User: Here is the target, a YacL family protein from Pontibacterium: MEYEFSQDFTGPEARFSMGHEALGYWLTQEVGDRADKIASLFKALNDLTQGTAWDFVLDGFEYDLLLSRNDATVKAHSLNAGDEADLEEDMDFYDAESSARCGLEDFASLLKDWAEFVGYAG

And here is the starting nanobody: EVQLLESGGGLVQPGGSLRLSCAASGRTFDDYAVGWFRQAPGKGREFVATITQRGRFIYYGDSVKGRFTISRDNSKNTAYLQMNSLRAEDTAVYYCAAGEDGSVRNVDETTWAYWGQGTQVTVSS

Computed backbone of the complex, before any changes:
Amino acid sequence: MEYEFSQDFTGPEARFSMGHEALGYWLTQEVGDRADKIASLFKALNDLTQGTAWDFVLDGFEYDLLLSRNDATVKAHSLNAGDEADLEEDMDFYDAESSARCGLEDFASLLKDWAEFVGYAG
Amino acid sequence: EVQLLESGGGLVQPGGSLRLSCAASGRTFDDYAVGWFRQAPGKGREFVATITQRGRFIYYGDSVKGRFTISRDNSKNTAYLQMNSLRAEDTAVYYCAAGEDGSVRNVDETTWAYWGQGTQVTVSS
């Protein structure tokens, strides 16, 4: 999983390559530099790692985040607007921009890197 | 921070219905998931239901599944618990709780940052 962070006057941005673009969009749009969000995500990761929680869901504006003990998934809300029939036509382009999945350890590393980039003090 | 106020409790006969409300004041209600908990006299606090920030994920305790429905209206900063087919064992003080970032299956009360003062529900003939 490859990613790059940048800063402009509109705020911090995360860009991903090759199949993980939705993580970048979610991280940029729904997490940003908000300390409360970052702290809650670190707490969720700790609870999952220590076995005190089975899963964690974050119901965002445009994306859902789903964490399990094994992986992290981001899904755009537009994927859940249709029924199963929509799976027949779209192959790869909208999958990468509409959803992304990585291992929980990779997600934890991403969050740590993002928190450092945005200056999170926790 | 957010402040929560429950209402809609009261006395009802078995088989009856009540609708509880959890009104929020303060900052951005739609940043918070809402949970309902209840505590009967002499017992610990029991998980009832959870709804995420936009209502996309909902979870119920086993004892209330099929009888209770949680919902929210973010334009009114309010969450609701519709309680149908009430039984004597539903008698309790009902509390709403809010978490800053949604957790649907976190039934542990220590993970919820904000709590209301409670509203009494009594099911009695």

Where do they meet?

Advisor: The site centres on the target's strand residues D55 to D59, flanked by D64, H77 and a helical stretch including D36, K37, S40 and L41. The binder's CDR2 gathers around D59, while its CDR3 touches D55, F56 and V57. Numbering is sequential along each chain, not by an antibody scheme. Every structure and binding verdict here is computed, not measured.

Edited positions are the binder's, and the residues they touch are the target's. Each candidate is compared with the template, the best design so far.

User: True or false: with R to N at position 56 and G to D at 102, the binder no longer binds as well as the template.

Advisor: True, it is predicted to bind less well. In CDR2, R56 forms a salt bridge with D64 and hydrogen-bonds to H77, while G102 in CDR3 grazes F56, V57 and L58. The candidate has no reliable pose, and either edit could be responsible.

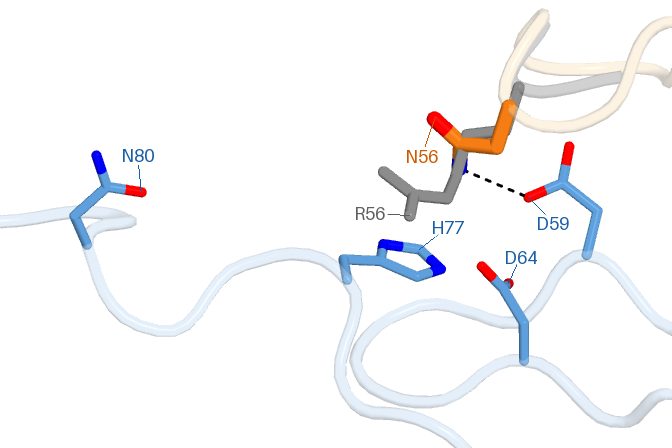
R to N at 56 near target D59, D64 and H77, with the old side chain gray, the new one orange and the target blue. In every panel, a dashed line is a polar contact in that particular model; some don't hold up in repeat predictions, and the text doesn't count them.

User: What consequence does R to K at 56 alone have?

Advisor: Predicted binding becomes weaker, with no trustworthy pose. Lysine keeps the charge, so arginine's reach and branched hydrogen-bonding tip probably matter for spanning D64 and H77.

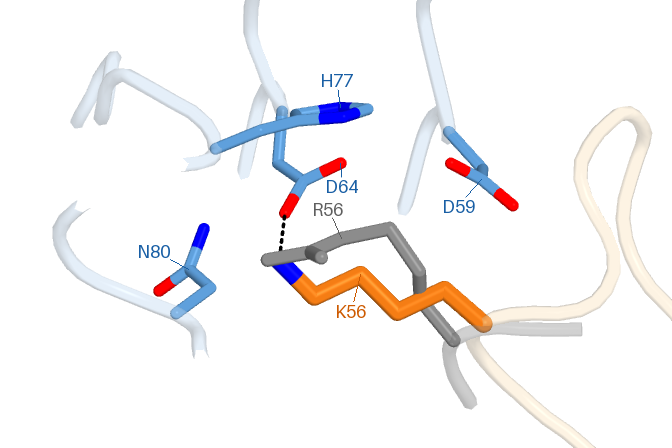
R to K at 56 near target D59, D64 and H77.

User: How would you describe the impact of D to F at 101?

Advisor: Strongly positive, most likely. In CDR3, D101 touches only F56, whereas F101 also packs against S40, L41, A44, V57 and L58. A ring plausibly suits this largely hydrophobic patch between helix and strand far better than a charge. This becomes the template.

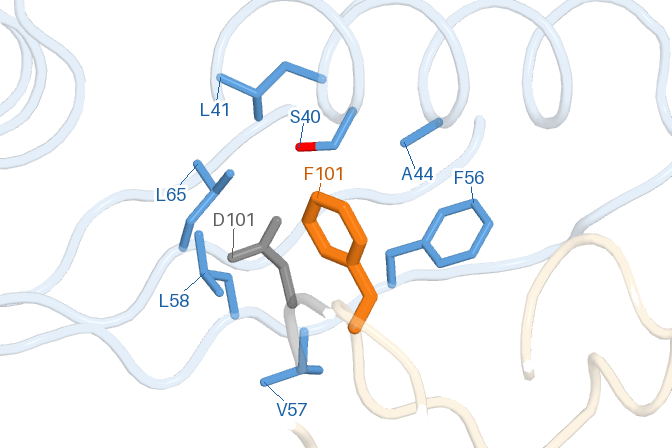
D to F at 101 among target L41, F56 and L58, with the old binder laid onto the new pose.

User: Would F to R at 57, G to P at 102 and T to I at 111 make the binder better?

Advisor: Probably not; it looks far worse. In the template, the binder's F57 rests on V57 and D64, G102 makes a backbone hydrogen bond with V57, and T111 touches F56. Proline lacks a backbone NH and may disrupt that pairing, but no dependable pose shows which edit hurts.

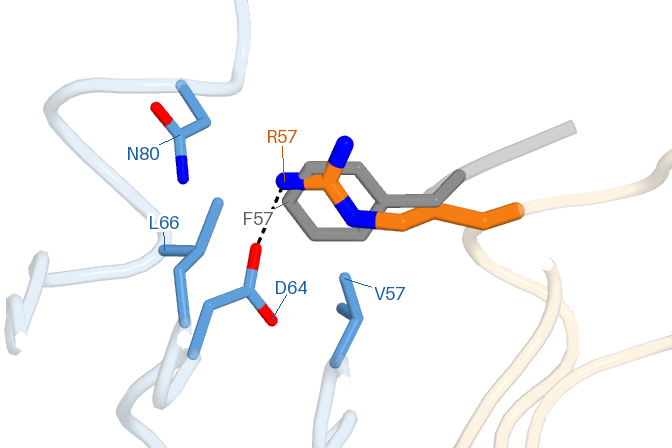
F to R at 57 near target V57 and D64.

User: True or false: with R to W at 56 and F to Y at 101, binding falls below the template's.

Advisor: True, it is predicted to fall far below, without a credible pose. Tryptophan cannot form the D64 salt bridge, and tyrosine brings a hydroxyl to a greasy patch. Either might be costly.

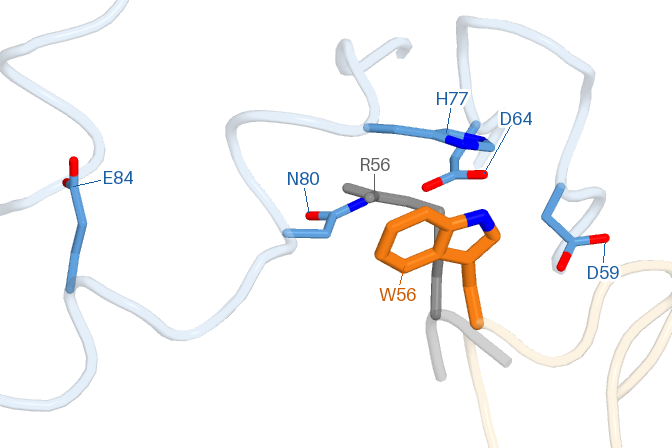
R to W at 56 near target D59, D64 and H77.

User: What do F to M at 57 and G to R at 102 do to binding?

Advisor: It is predicted to become much weaker, and the pose is uncertain. Methionine gives up the ring against V57, and arginine may crowd the backbone pairing at 102, though their effects cannot be separated.

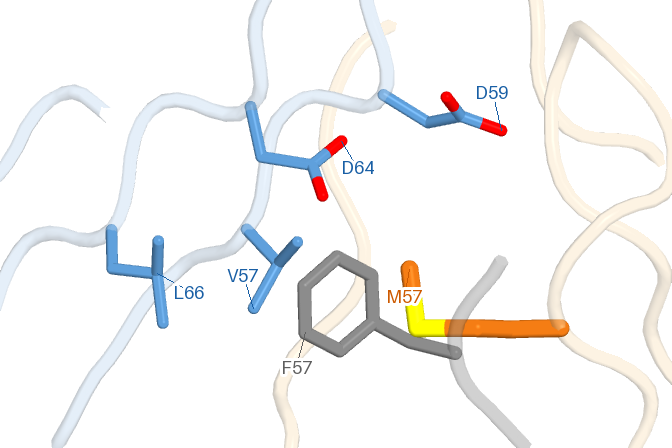
F to M at 57 near target V57, D59 and D64.

User: What is the impact of T to L at 52, R to H at 56 and T to Y at 110?

Advisor: Negative, most likely. L52 packs against V57 and D59 but loses threonine's hydrogen bond to D59. H56 still bonds to D59 and H77, yet drops the D64 salt bridge. Y110 only brushes K43, where T110 made a backbone hydrogen bond. These polar losses may add up.

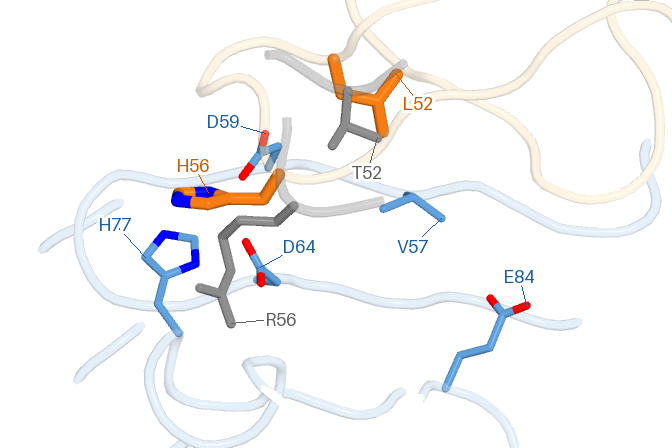
R to H at 56 and T to L at 52 near target V57, D59, D64 and H77.

User: Would T to S at 52, G to L at 99 and E to Y at 100 improve the binder?

Advisor: Probably, yes. S52 keeps the D59 hydrogen bond, and position 99 has no steady contact before or after. E100 bonds to S40, whereas Y100 bonds to D36 and packs against D36 and K37. Removing a negative charge near D36 may help, but the pose shifts and no edit can take sole credit. All three enter the template.

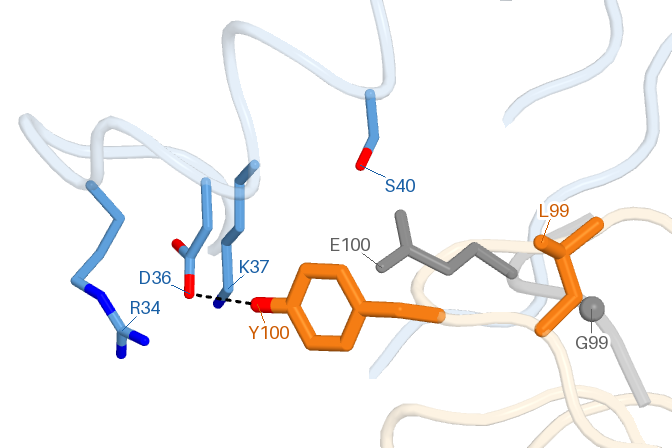
E to Y at 100 and G to L at 99, with target R34, D36, K37 and S40.

User: True or false: with S to L at 52, the binder no longer matches the template.

Advisor: True, predicted binding is far weaker, and no convincing pose emerges. Leucine is bulkier and has no hydroxyl for D59, and both probably count against it.

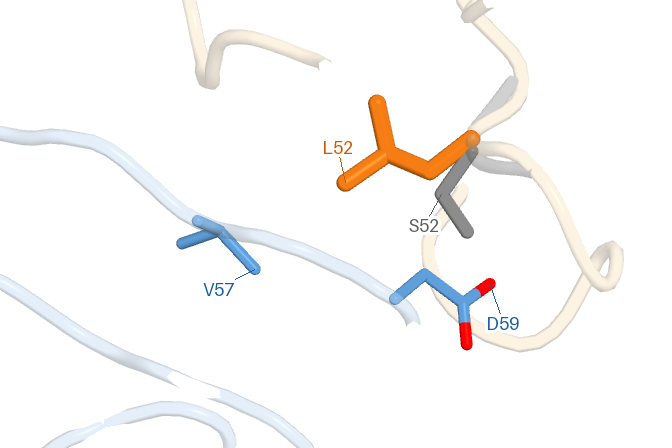
S to L at 52 near target V57 and D59.

User: What follows from R to Y at 56 and Y to F at 100?

Advisor: Modelled binding becomes weaker. Y56 keeps its backbone bond to D59 but loses arginine's salt bridges with D59 and D64 and its hydrogen bond to H77. F100 retains the packing on D36 and K37 without the hydrogen bond to D36. Ring packing alone seems not to suffice here.

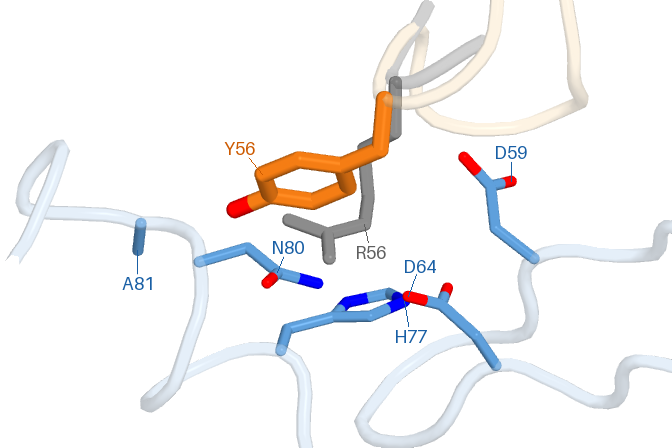
R to Y at 56 near target D59, D64 and H77.

User: How would you describe the impact of R to K at 54, Y to S at 100 and S to T at 103?

Advisor: Strongly negative, most likely. K54 loses arginine's contact with F61 and its hydrogen bonds to the backbone of D59 and G60. S100 leaves D36 and K37, scarcely reaching S40. T103 bonds to V57's backbone but loses serine's packing on F56 and V57. The pose also shifts, so the cause is unclear.

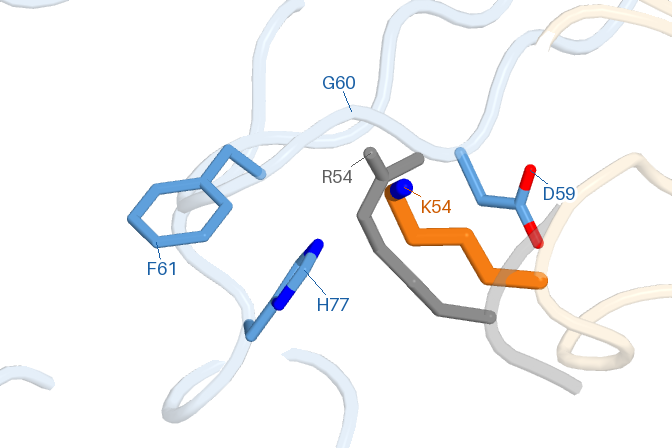
R to K at 54 near target D59, G60 and F61.

User: Would Q to P at 53 and A to D at 113 make the binder better?

Advisor: Probably, yes. Q53 bonds to D59's backbone, while P53 packs against L58, and the binder's V104 gains a backbone hydrogen bond with V57. Proline may stiffen CDR2 usefully, but position 113 could contribute despite having no steady contact either way. Both edits join the template.

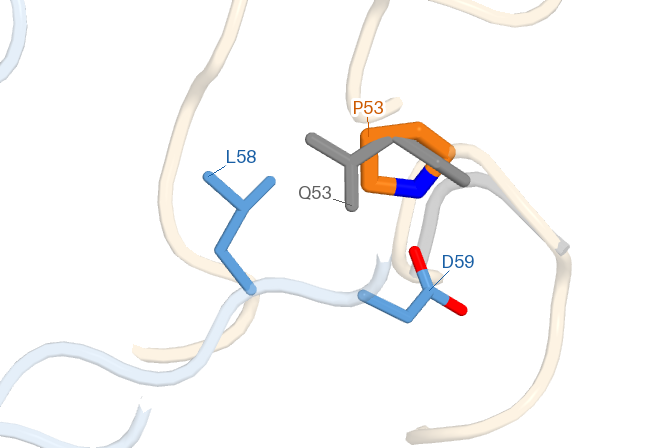
Q to P at 53 near target L58 and D59.

User: True or false: with S to T at 52, binding drops below the template's.

Advisor: True, it is predicted to drop sharply. T52 keeps the D59 hydrogen bond and adds packing on V57 and D59, but the binder loses contacts from P53 to L58, Y100 to R34 and S103 to F56. The extra methyl may nudge the loops out of place.

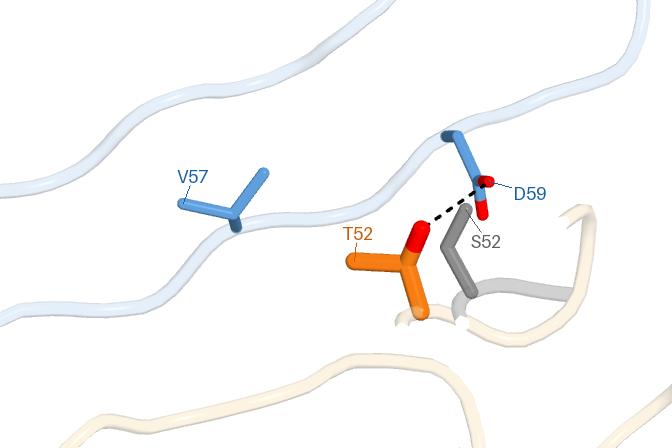
S to T at 52 near target V57 and D59.

User: What consequence does Y to S at 100 have by itself?

Advisor: Predicted binding becomes much weaker, with no reliable pose. Y100 now hydrogen-bonds to R34 and lies against D36 and K37. Serine keeps a hydroxyl but is probably too short to do either.

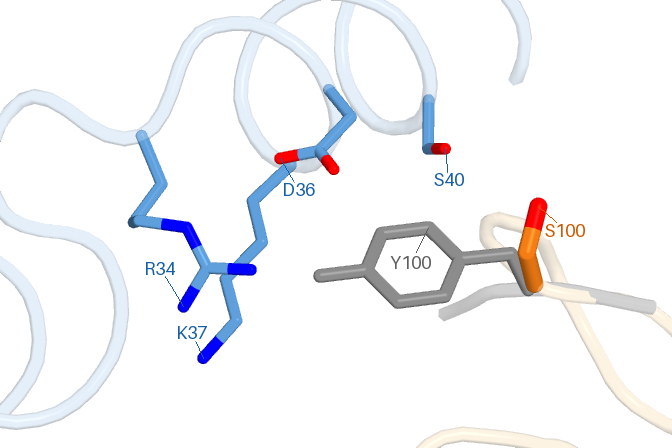
Y to S at 100 near target R34, D36 and K37, with the candidate laid onto the template's pose.

User: What is the impact of Y to H at 100, G to P at 102 and S to N at 103?

Advisor: Strongly negative, most likely. The edits alter Y100's reach toward R34, the glycine skimming F56 to L58, and the serine that touches F56 and bonds to V57's backbone. With no dependable pose, none can be singled out.

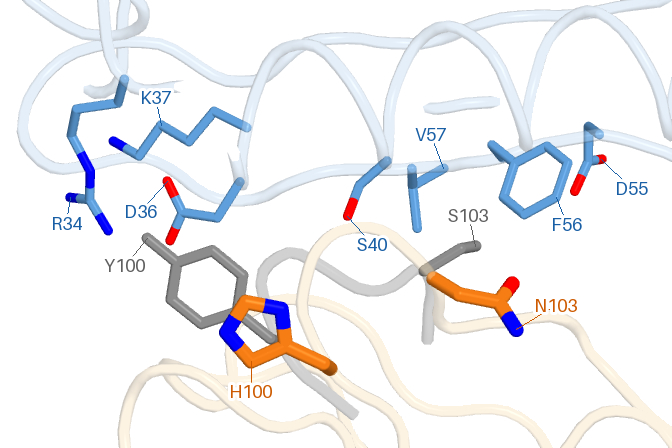
Y to H at 100 and S to N at 103 near target R34, K37, F56 and V57.

User: Which design comes out best?

Advisor: The template carrying S52, P53, L99, Y100, F101 and D113. It is predicted to bind far better than the start, with moderate confidence in its interface.

Its sequence is: EVQLLESGGGLVQPGGSLRLSCAASGRTFDDYAVGWFRQAPGKGREFVATISPRGRFIYYGDSVKGRFTISRDNSKNTAYLQMNSLRAEDTAVYYCAALYFGSVRNVDETTWDYWGQGTQVTVSS

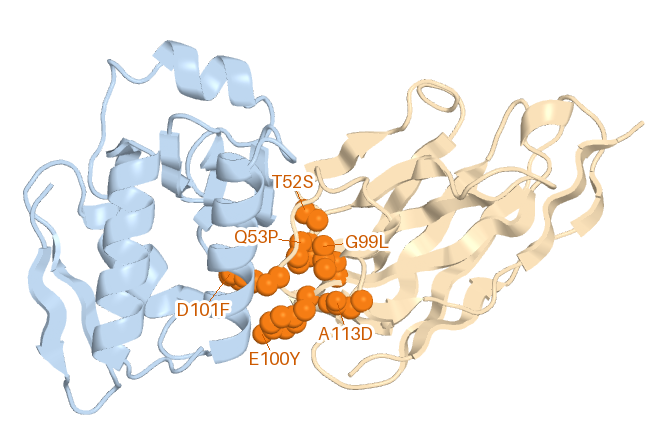
The final complex, with the target pale blue, the binder pale orange and changed side chains as orange spheres.

User: What does this target want from a binder?

Advisor: Around the target's D59, the predictions favor a small hydroxyl at binder position 52 and backbone hydrogen bonds from 54 to 56, with arginine at 56 reaching D64 and H77. In CDR3, they favor phenylalanine at 101 against L41 and L58, and tyrosine at 100 against R34, D36 and K37. The binder's S103 and V104 bond to V57's backbone, and its R105 pairs with D55.

They disfavor extra bulk at 52, lysine at 56, serine at 100 and aspartate at 101. Keeping the binder's R54, P53, F57 and G102 also looks prudent, although that evidence comes only from combined edits.